The starting design is a 63-residue minibinder that lays two helices and a trailing loop against a DUF2141 domain-containing protein from Sphingomonadales.

Target: MKRIARNHISLGMNISSSRASLASLAVVIASLGNPAVAEVVGADAAACSDPSAAAVRVHITGFKTGDGSVRVQAYGSNPADFLATGKWVRRVEVQLQGRRSLDVCLRLPHFGDYAVAVRHDANANRKSDWNDGGGFSRNPRLSLFHLKPAYADVAVTVSRDTPAIPIVMNYRQGFSIAPMRDAARR

Starting binder: LEERDRRTDMRLLMLQARLGKLLKKGNKSEEDKAMMKRLVRKILKTLYKIVDRNPDDDDDDDD

This is the structural model for those sequences.
Amino acid sequence: MKRIARNHISLGMNISSSRASLASLAVVIASLGNPAVAEVVGADAAACSDPSAAAVRVHITGFKTGDGSVRVQAYGSNPADFLATGKWVRRVEVQLQGRRSLDVCLRLPHFGDYAVAVRHDANANRKSDWNDGGGFSRNPRLSLFHLKPAYADVAVTVSRDTPAIPIVMNYRQGFSIAPMRDAARR
Amino acid sequence: LEERDRRTDMRLLMLQARLGKLLKKGNKSEEDKAMMKRLVRKILKTLYKIVDRNPDDDDDDDD
């Protein structure tokens, strides 16, 4: 009577705890593997690890604040489509969540030439606030009188072996449009 | 959409020309300085529209 109840309870509890513990241990070990390096975020994140997908990783640095949202857009090879309404081929939006740098993947229709534009809506107010920032592939020099770079100055050829596209954010500083001083860690 | 893009592009050029004229002015009044700040804000708002190019945005919310 006492022996049967004791054995049944011990086996049932231990077996359930052991299985849950083993599953938890496996997840914890996988989580500790390399958590800090190059976490890719956004709806297309899996595409940059998919050998059957055309995709490009975008490495964005120099955010003035960690607040608000970031929108990353790709334009295809036709220069007339660059910065034209509705002519982007891919758009990904993510919350910055306190980050000062961000890796975003863009799934693309095919390999080829692309221009990438980034916008930071720092106040999450939808638009029209000065705290907003911007950047482009190949990091062209911007100014209040040169805010739309030419497609040829920003186009990048994307192939399977293309490294991450580095983009440094620009913000207004007086009458200048430039990266923040802290972005000198670039 | 193409006509809206053209209007936005022309607005940017006009705002840049107005700012350029004020920057070249030798003696700037307080009113001139205030206008320059407004023009910088409007230039950047216009850039935001160009970079976003969202078909669903209001056509123009300027004064």

Every complex here is a model, and every binding outcome is a prediction drawn from it, not a measurement. Residues numbered above 63 are the target's; the others named are the binder's. Helix 1 runs past the target's T85, K148 and F145, while helix 2 crosses a hydrophobic stretch including W130, L144 and L147 and ends near R71. The best design so far serves as the parent sequence.

Take Q16D/L47K/D52S/R53A. Q16 and R53 hydrogen-bond to the backbones of L144 and L83 respectively, L47 contacts L147, and D52 forms a salt bridge with R71. Can you tell me whether this mutant gains or loses affinity?

Prediction: It loses a great deal. The model cannot place it reliably. Burying a lysine and removing a salt bridge could both hurt, but no mutation can be singled out.

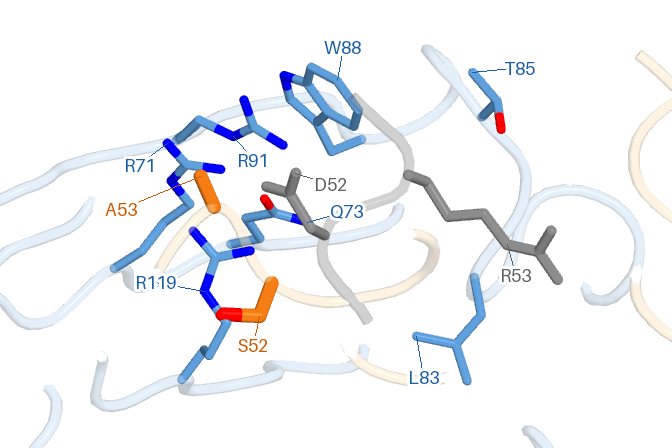
R53A and D52S overlaid on the parent's pose near R71, L83 and T85, with old side chains gray, new ones orange and target residues blue. In every panel, a dashed line is a polar contact in that particular model; the text follows the consensus of the predictions, so the two can differ.

R53 lies along L83, A84 and T85, its positive charge close to K148. R53S: keep or toss?

Prediction: Keep; binding improves greatly, and this becomes the parent sequence. S53 hydrogen-bonds to Y75 and pairs backbone to backbone with G86, while Y48 gains a hydrogen bond to the D132 backbone. The small serine probably lets the loop settle in and removes the repulsion.

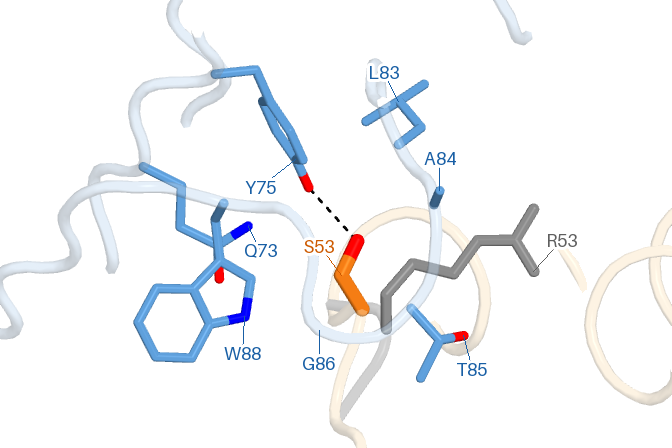
R53S with target residues Y75, L83, T85 and G86.

D52 now forms salt bridges with both R71 and R119. If D52N were built, would it beat the parent sequence?

Prediction: Probably not; it would fall short. N52 only grazes those arginines, and R41 loses contact with W130. Asparagine has nearly the same shape as aspartate, so the charge is probably what matters.

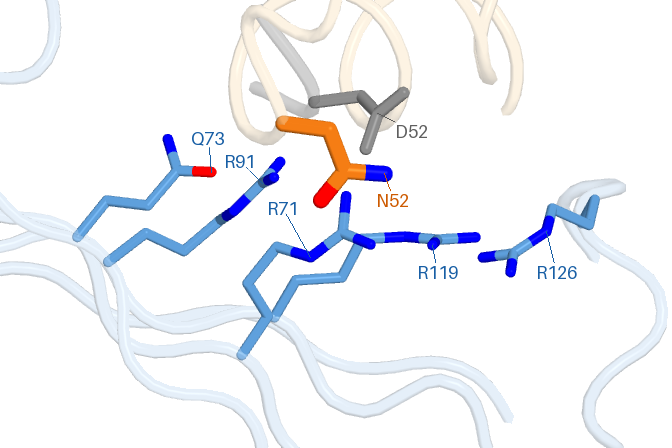
D52N with target residues R71, R91 and R119.

Y48 rests against S128 and D132 and hydrogen-bonds to the D132 backbone. Does Y48F lose affinity?

Prediction: No, affinity is about the same, and the parent sequence stands. F48 lies against R119, D132 and G133, which may offset the lost hydrogen bond.

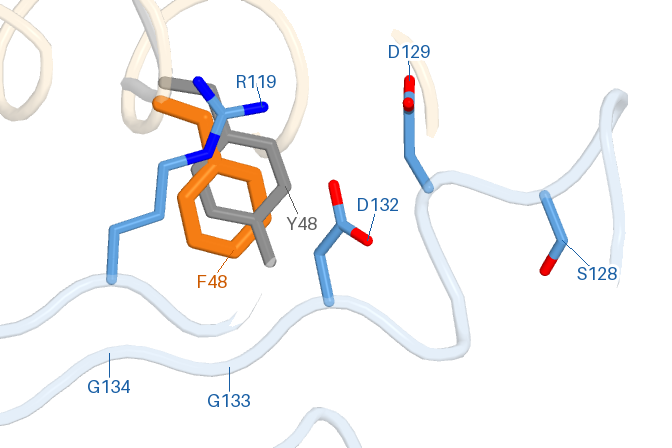
Y48F with target residues R119, S128, D132 and G133.

Consider D5Q/L23F/Y48D/I50F. D5 hydrogen-bonds to T85, L23 contacts F145, Y48 sits against D132, and I50 touches L83 and K148. Is affinity gained or lost?

Prediction: Much is lost. D48 forms a salt bridge with R119 and F23 reaches F175, but Q5 only skims T85 and F50 leaves L83. Hydrogen bonds from V51, D52 and S53 also disappear, suggesting that the mutations together unseat the end of helix 2.

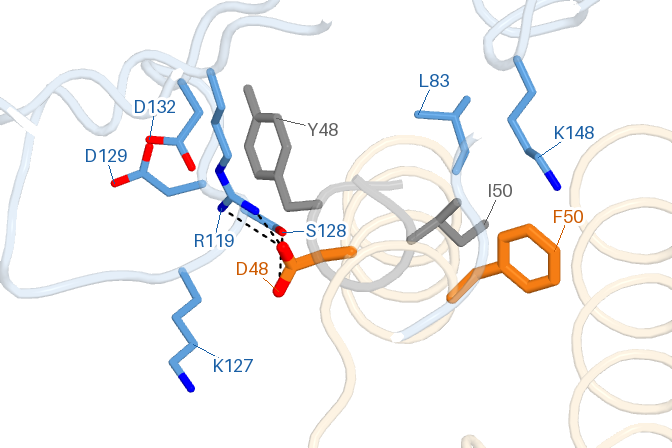
Y48D and I50F with target residues L83, R119, D132 and K148.

R4, in helix 1, just brushes T85. R4M: keep or toss?

Prediction: Toss; binding worsens. M4 makes no lasting contact, and L1 slips off T85. The binder's N-terminus may shift, though such slight contacts explain little.

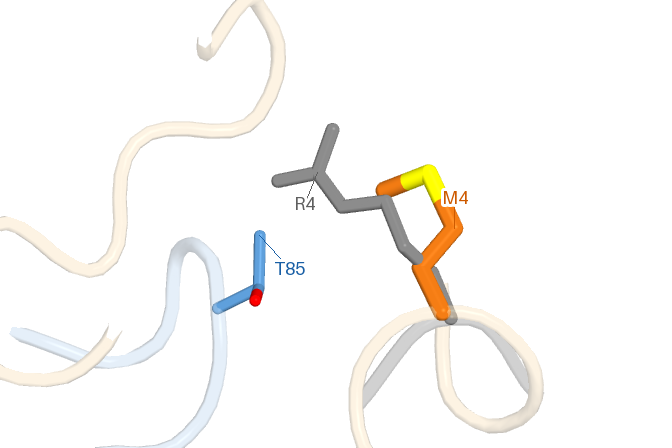
R4M with target residue T85.

Now L1F/G20A/Y48F/V51I. L1 touches T85, G20 scarcely reaches F145, Y48 sits against D132, and the V51 backbone hydrogen-bonds to Q73. Would this mutant outdo the parent sequence?

Prediction: Most likely, yes, and all four mutations carry forward. F1 stays on T85, A20 meets F145, F48 covers R119, D132 and G133, and I51 reaches F136 while keeping the Q73 bond. Fuller hydrophobic packing is a plausible cause, though the credit cannot be divided.

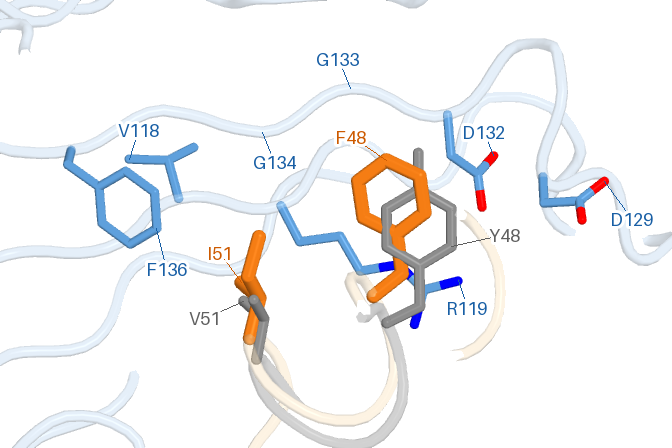
Y48F and V51I with target residues R119, D132, G133 and F136.

The F48 ring now lies across R119, D132 and G133. Does F48Q lose affinity?

Prediction: Yes, affinity is lost. Q48 makes only glancing contact with R119 and D132. A flexible amide probably cannot replace a flat ring on this surface.

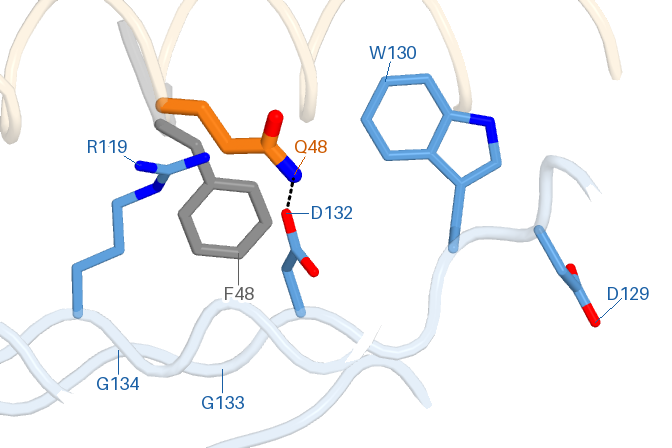
F48Q with target residues R119, D132 and G133.

S53 hydrogen-bonds with Y75, L83, G86 and W88. Does restoring arginine, S53R, raise or lower affinity?

Prediction: It lowers affinity. Of those bonds only the one to L83 survives, the positive charge again approaches K148, and P55 leaves G86. This supports the idea that the site disfavors a long, positive side chain.

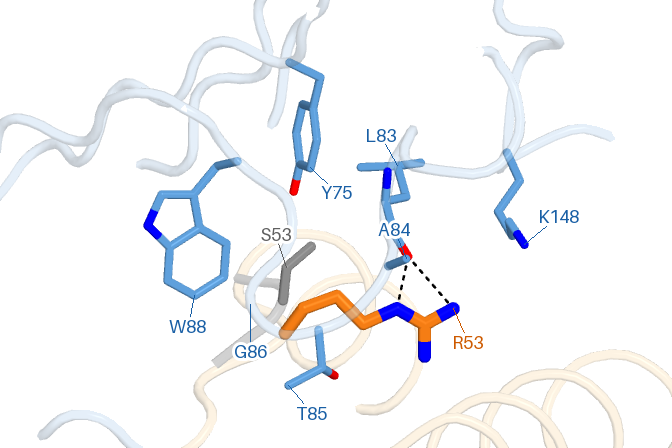
S53R with target residues Y75, L83, G86 and K148.

Take K42Q/I50A/I51L/S53F. K42 has no stable target contact, I50 touches L83 and K148, I51 meets Q73 and F136, and S53 holds the loop against Y75 and G86. Keep or toss?

Prediction: Toss; binding worsens sharply. Q42 stays clear of the target, A50 hardly reaches L83, and L51 moves onto L83. F53 relocates to A117, V118 and R119, and D52 loses its salt bridges. The combination appears to rearrange this whole end of the interface.

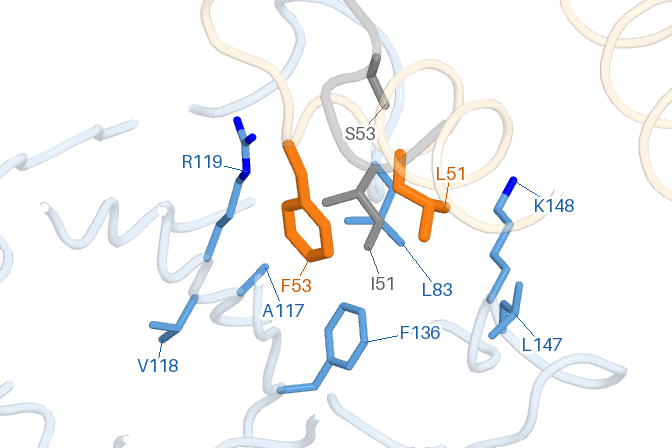
S53F and I51L near target residues L83, R119 and F136, with the parent binder overlaid on the mutant's pose.

S53N offers another polar side chain where serine bonds to Y75 and the L83 backbone. Would it bind better than the parent sequence?

Prediction: Probably not; it would be weaker. N53 keeps a bond to Y75 and bonds to the A84 and G86 backbones, but the L83 bond goes and P55 leaves G86. Although L44 and I51 gain contacts, even this modest extra bulk may disturb the loop.

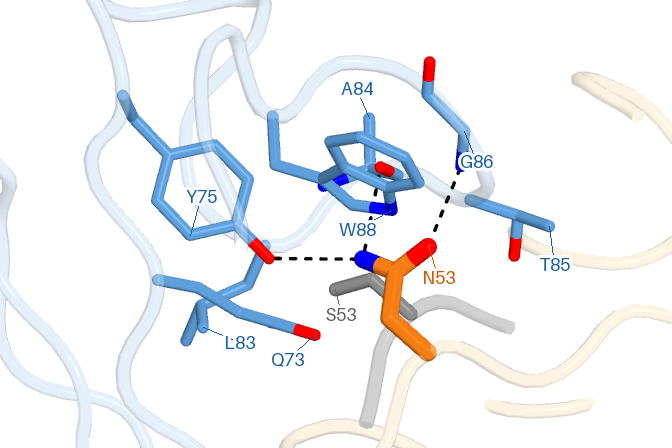
S53N with target residues Y75, L83, A84 and G86.

F48Y returns a hydroxyl to the ring lying on R119, D132 and G133. Does it cost affinity?

Prediction: Yes, affinity falls. Y48 keeps those contacts, adds S128 and hydrogen-bonds to the D132 backbone, so the contacts do not explain the loss. The two rings were about even earlier, so the preference may depend on the accompanying mutations.

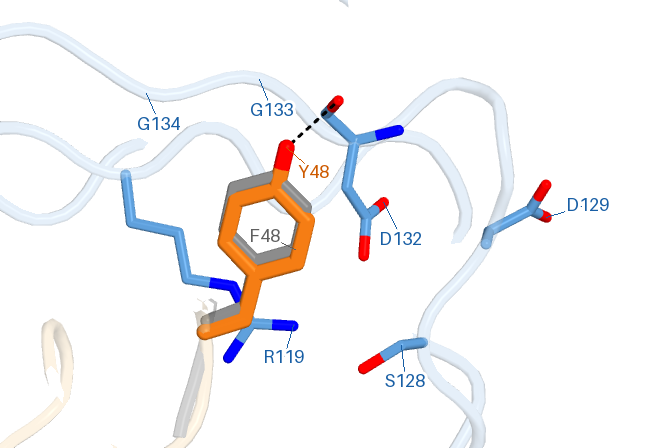
F48Y with target residues R119, S128, D132 and G133.

F48E puts an acid where the ring touches both positive R119 and negative D132. Would you expect affinity to rise or fall?

Prediction: It falls. E48 touches R119 but brings its charge near D132 and gives up G133. Repulsion probably compounds the loss of the ring, whose removal was costly even with neutral glutamine.

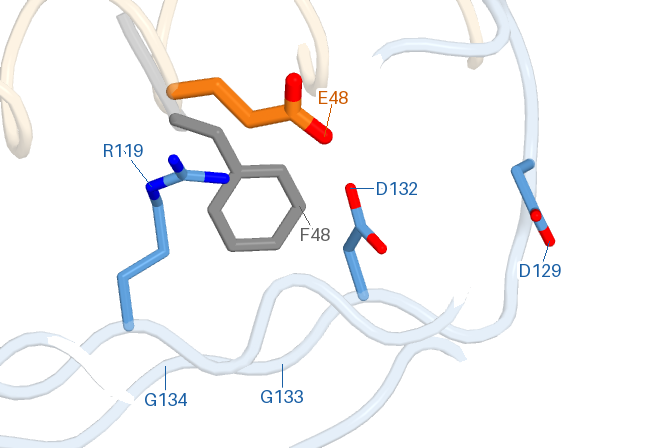
F48E with target residues R119, D132 and G133.

L47, in helix 2, contacts L147. L47W: keep or toss?

Prediction: Keep; binding improves, giving a new parent sequence. W47 reaches G134, L142, L147 and I177 and hydrogen-bonds to the L147 backbone, while S53 nestles against Y75. The indole seems to fill hydrophobic space that leucine leaves empty, and its NH offers a donor that leucine's side chain lacks.

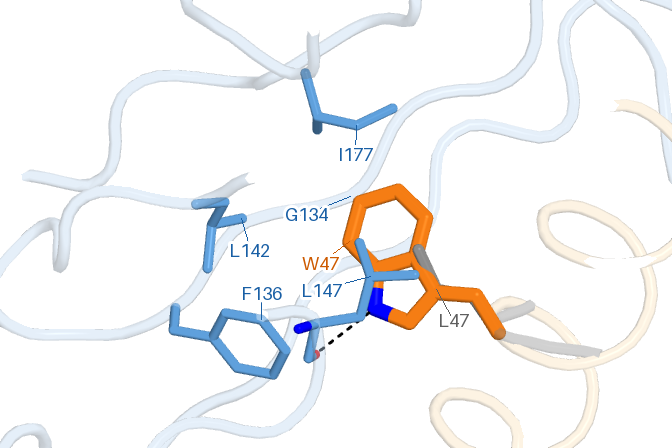
L47W with target residues G134, L142, L147 and I177.

Consider D5S/R41Y/L44Y/D52W. D5 hydrogen-bonds to T85, R41 and L44 lean on W130, L44 also touches R172, and D52 pairs with R71 and R119. Would this mutant surpass the parent sequence?

Prediction: Probably not; it would fall far short. Both tyrosines touch W130, and Y44 adds hydrogen bonds to the D132 and R172 backbones. However, S5 gives up T85 for A84, and W52 lies against the arginines without salt bridges. Losing that charge fits the D52N result, though the other mutations may contribute.

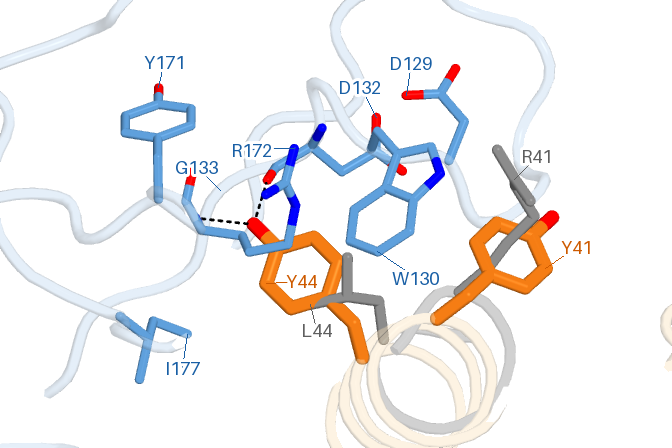
L44Y and R41Y with target residues W130, D132, R172 and I177.

Take K45G/W47F/F48L/S53W. K45 grazes S128, W47 fills the space by L142 and I177, F48 covers R119, D132 and G133, and S53 bonds to Y75, L83 and G86. Does this mutant lose affinity?

Prediction: Yes, a great deal. G45 makes no lasting contact, F47 touches F136 and L147 without tryptophan's hydrogen bond, and L48 leaves G133. W53 lies on T85 and bonds through its backbone to R91, abandoning serine's network. Poorer packing, a crowded loop and a helix loosened by glycine could all contribute.

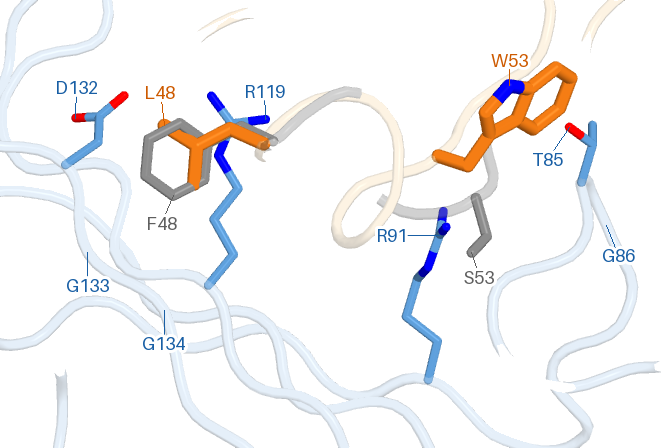
S53W and F48L with target residues T85, G86, R119 and G133.

The best design overall carries L1F/G20A/L47W/Y48F/V51I/R53S. It is predicted to bind far better than the starting design, with a confidently modeled interface.

Final binder: FEERDRRTDMRLLMLQARLAKLLKKGNKSEEDKAMMKRLVRKILKTWFKIIDSNPDDDDDDDD

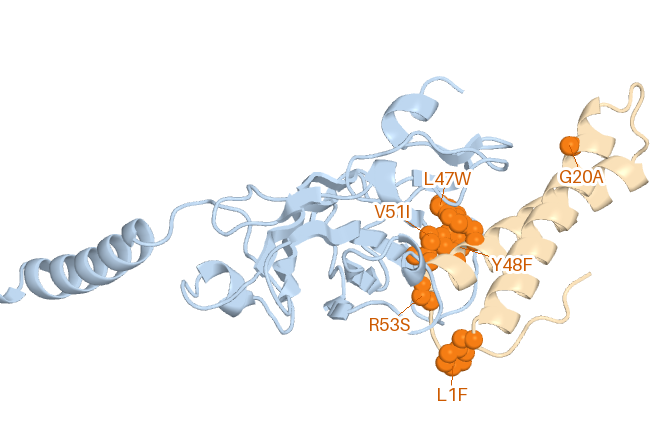
The final complex, with the target pale blue, the binder pale orange and side chains that differ from the start shown as orange spheres.

What does this target want from a binder? The predictions favor an interface centered on the end of helix 2 and the following loop. Single mutations support tryptophan at 47 to reach L142, L147 and I177, an aromatic ring at 48 over R119 and G133, preferably phenylalanine in this setting, aspartate at 52 for R71 and R119, and a small serine at 53 for Y75 and the nearby backbone.

Less directly, the models favor hydrophobic side chains at 50 and 51 against L83 and F136, at 19, 20 and 23 against F145, and at 40 and 44 against W130 and R172. D5, D9 and Q16 supply polar contacts to T85, K148 and the L144 backbone.

The predictions argue against bulk or positive charge at 53, a neutral residue at 52, a flexible polar or acidic side chain at 48, and methionine in place of R4. New contacts alone do not ensure better predicted binding, especially when they come at the expense of these anchors.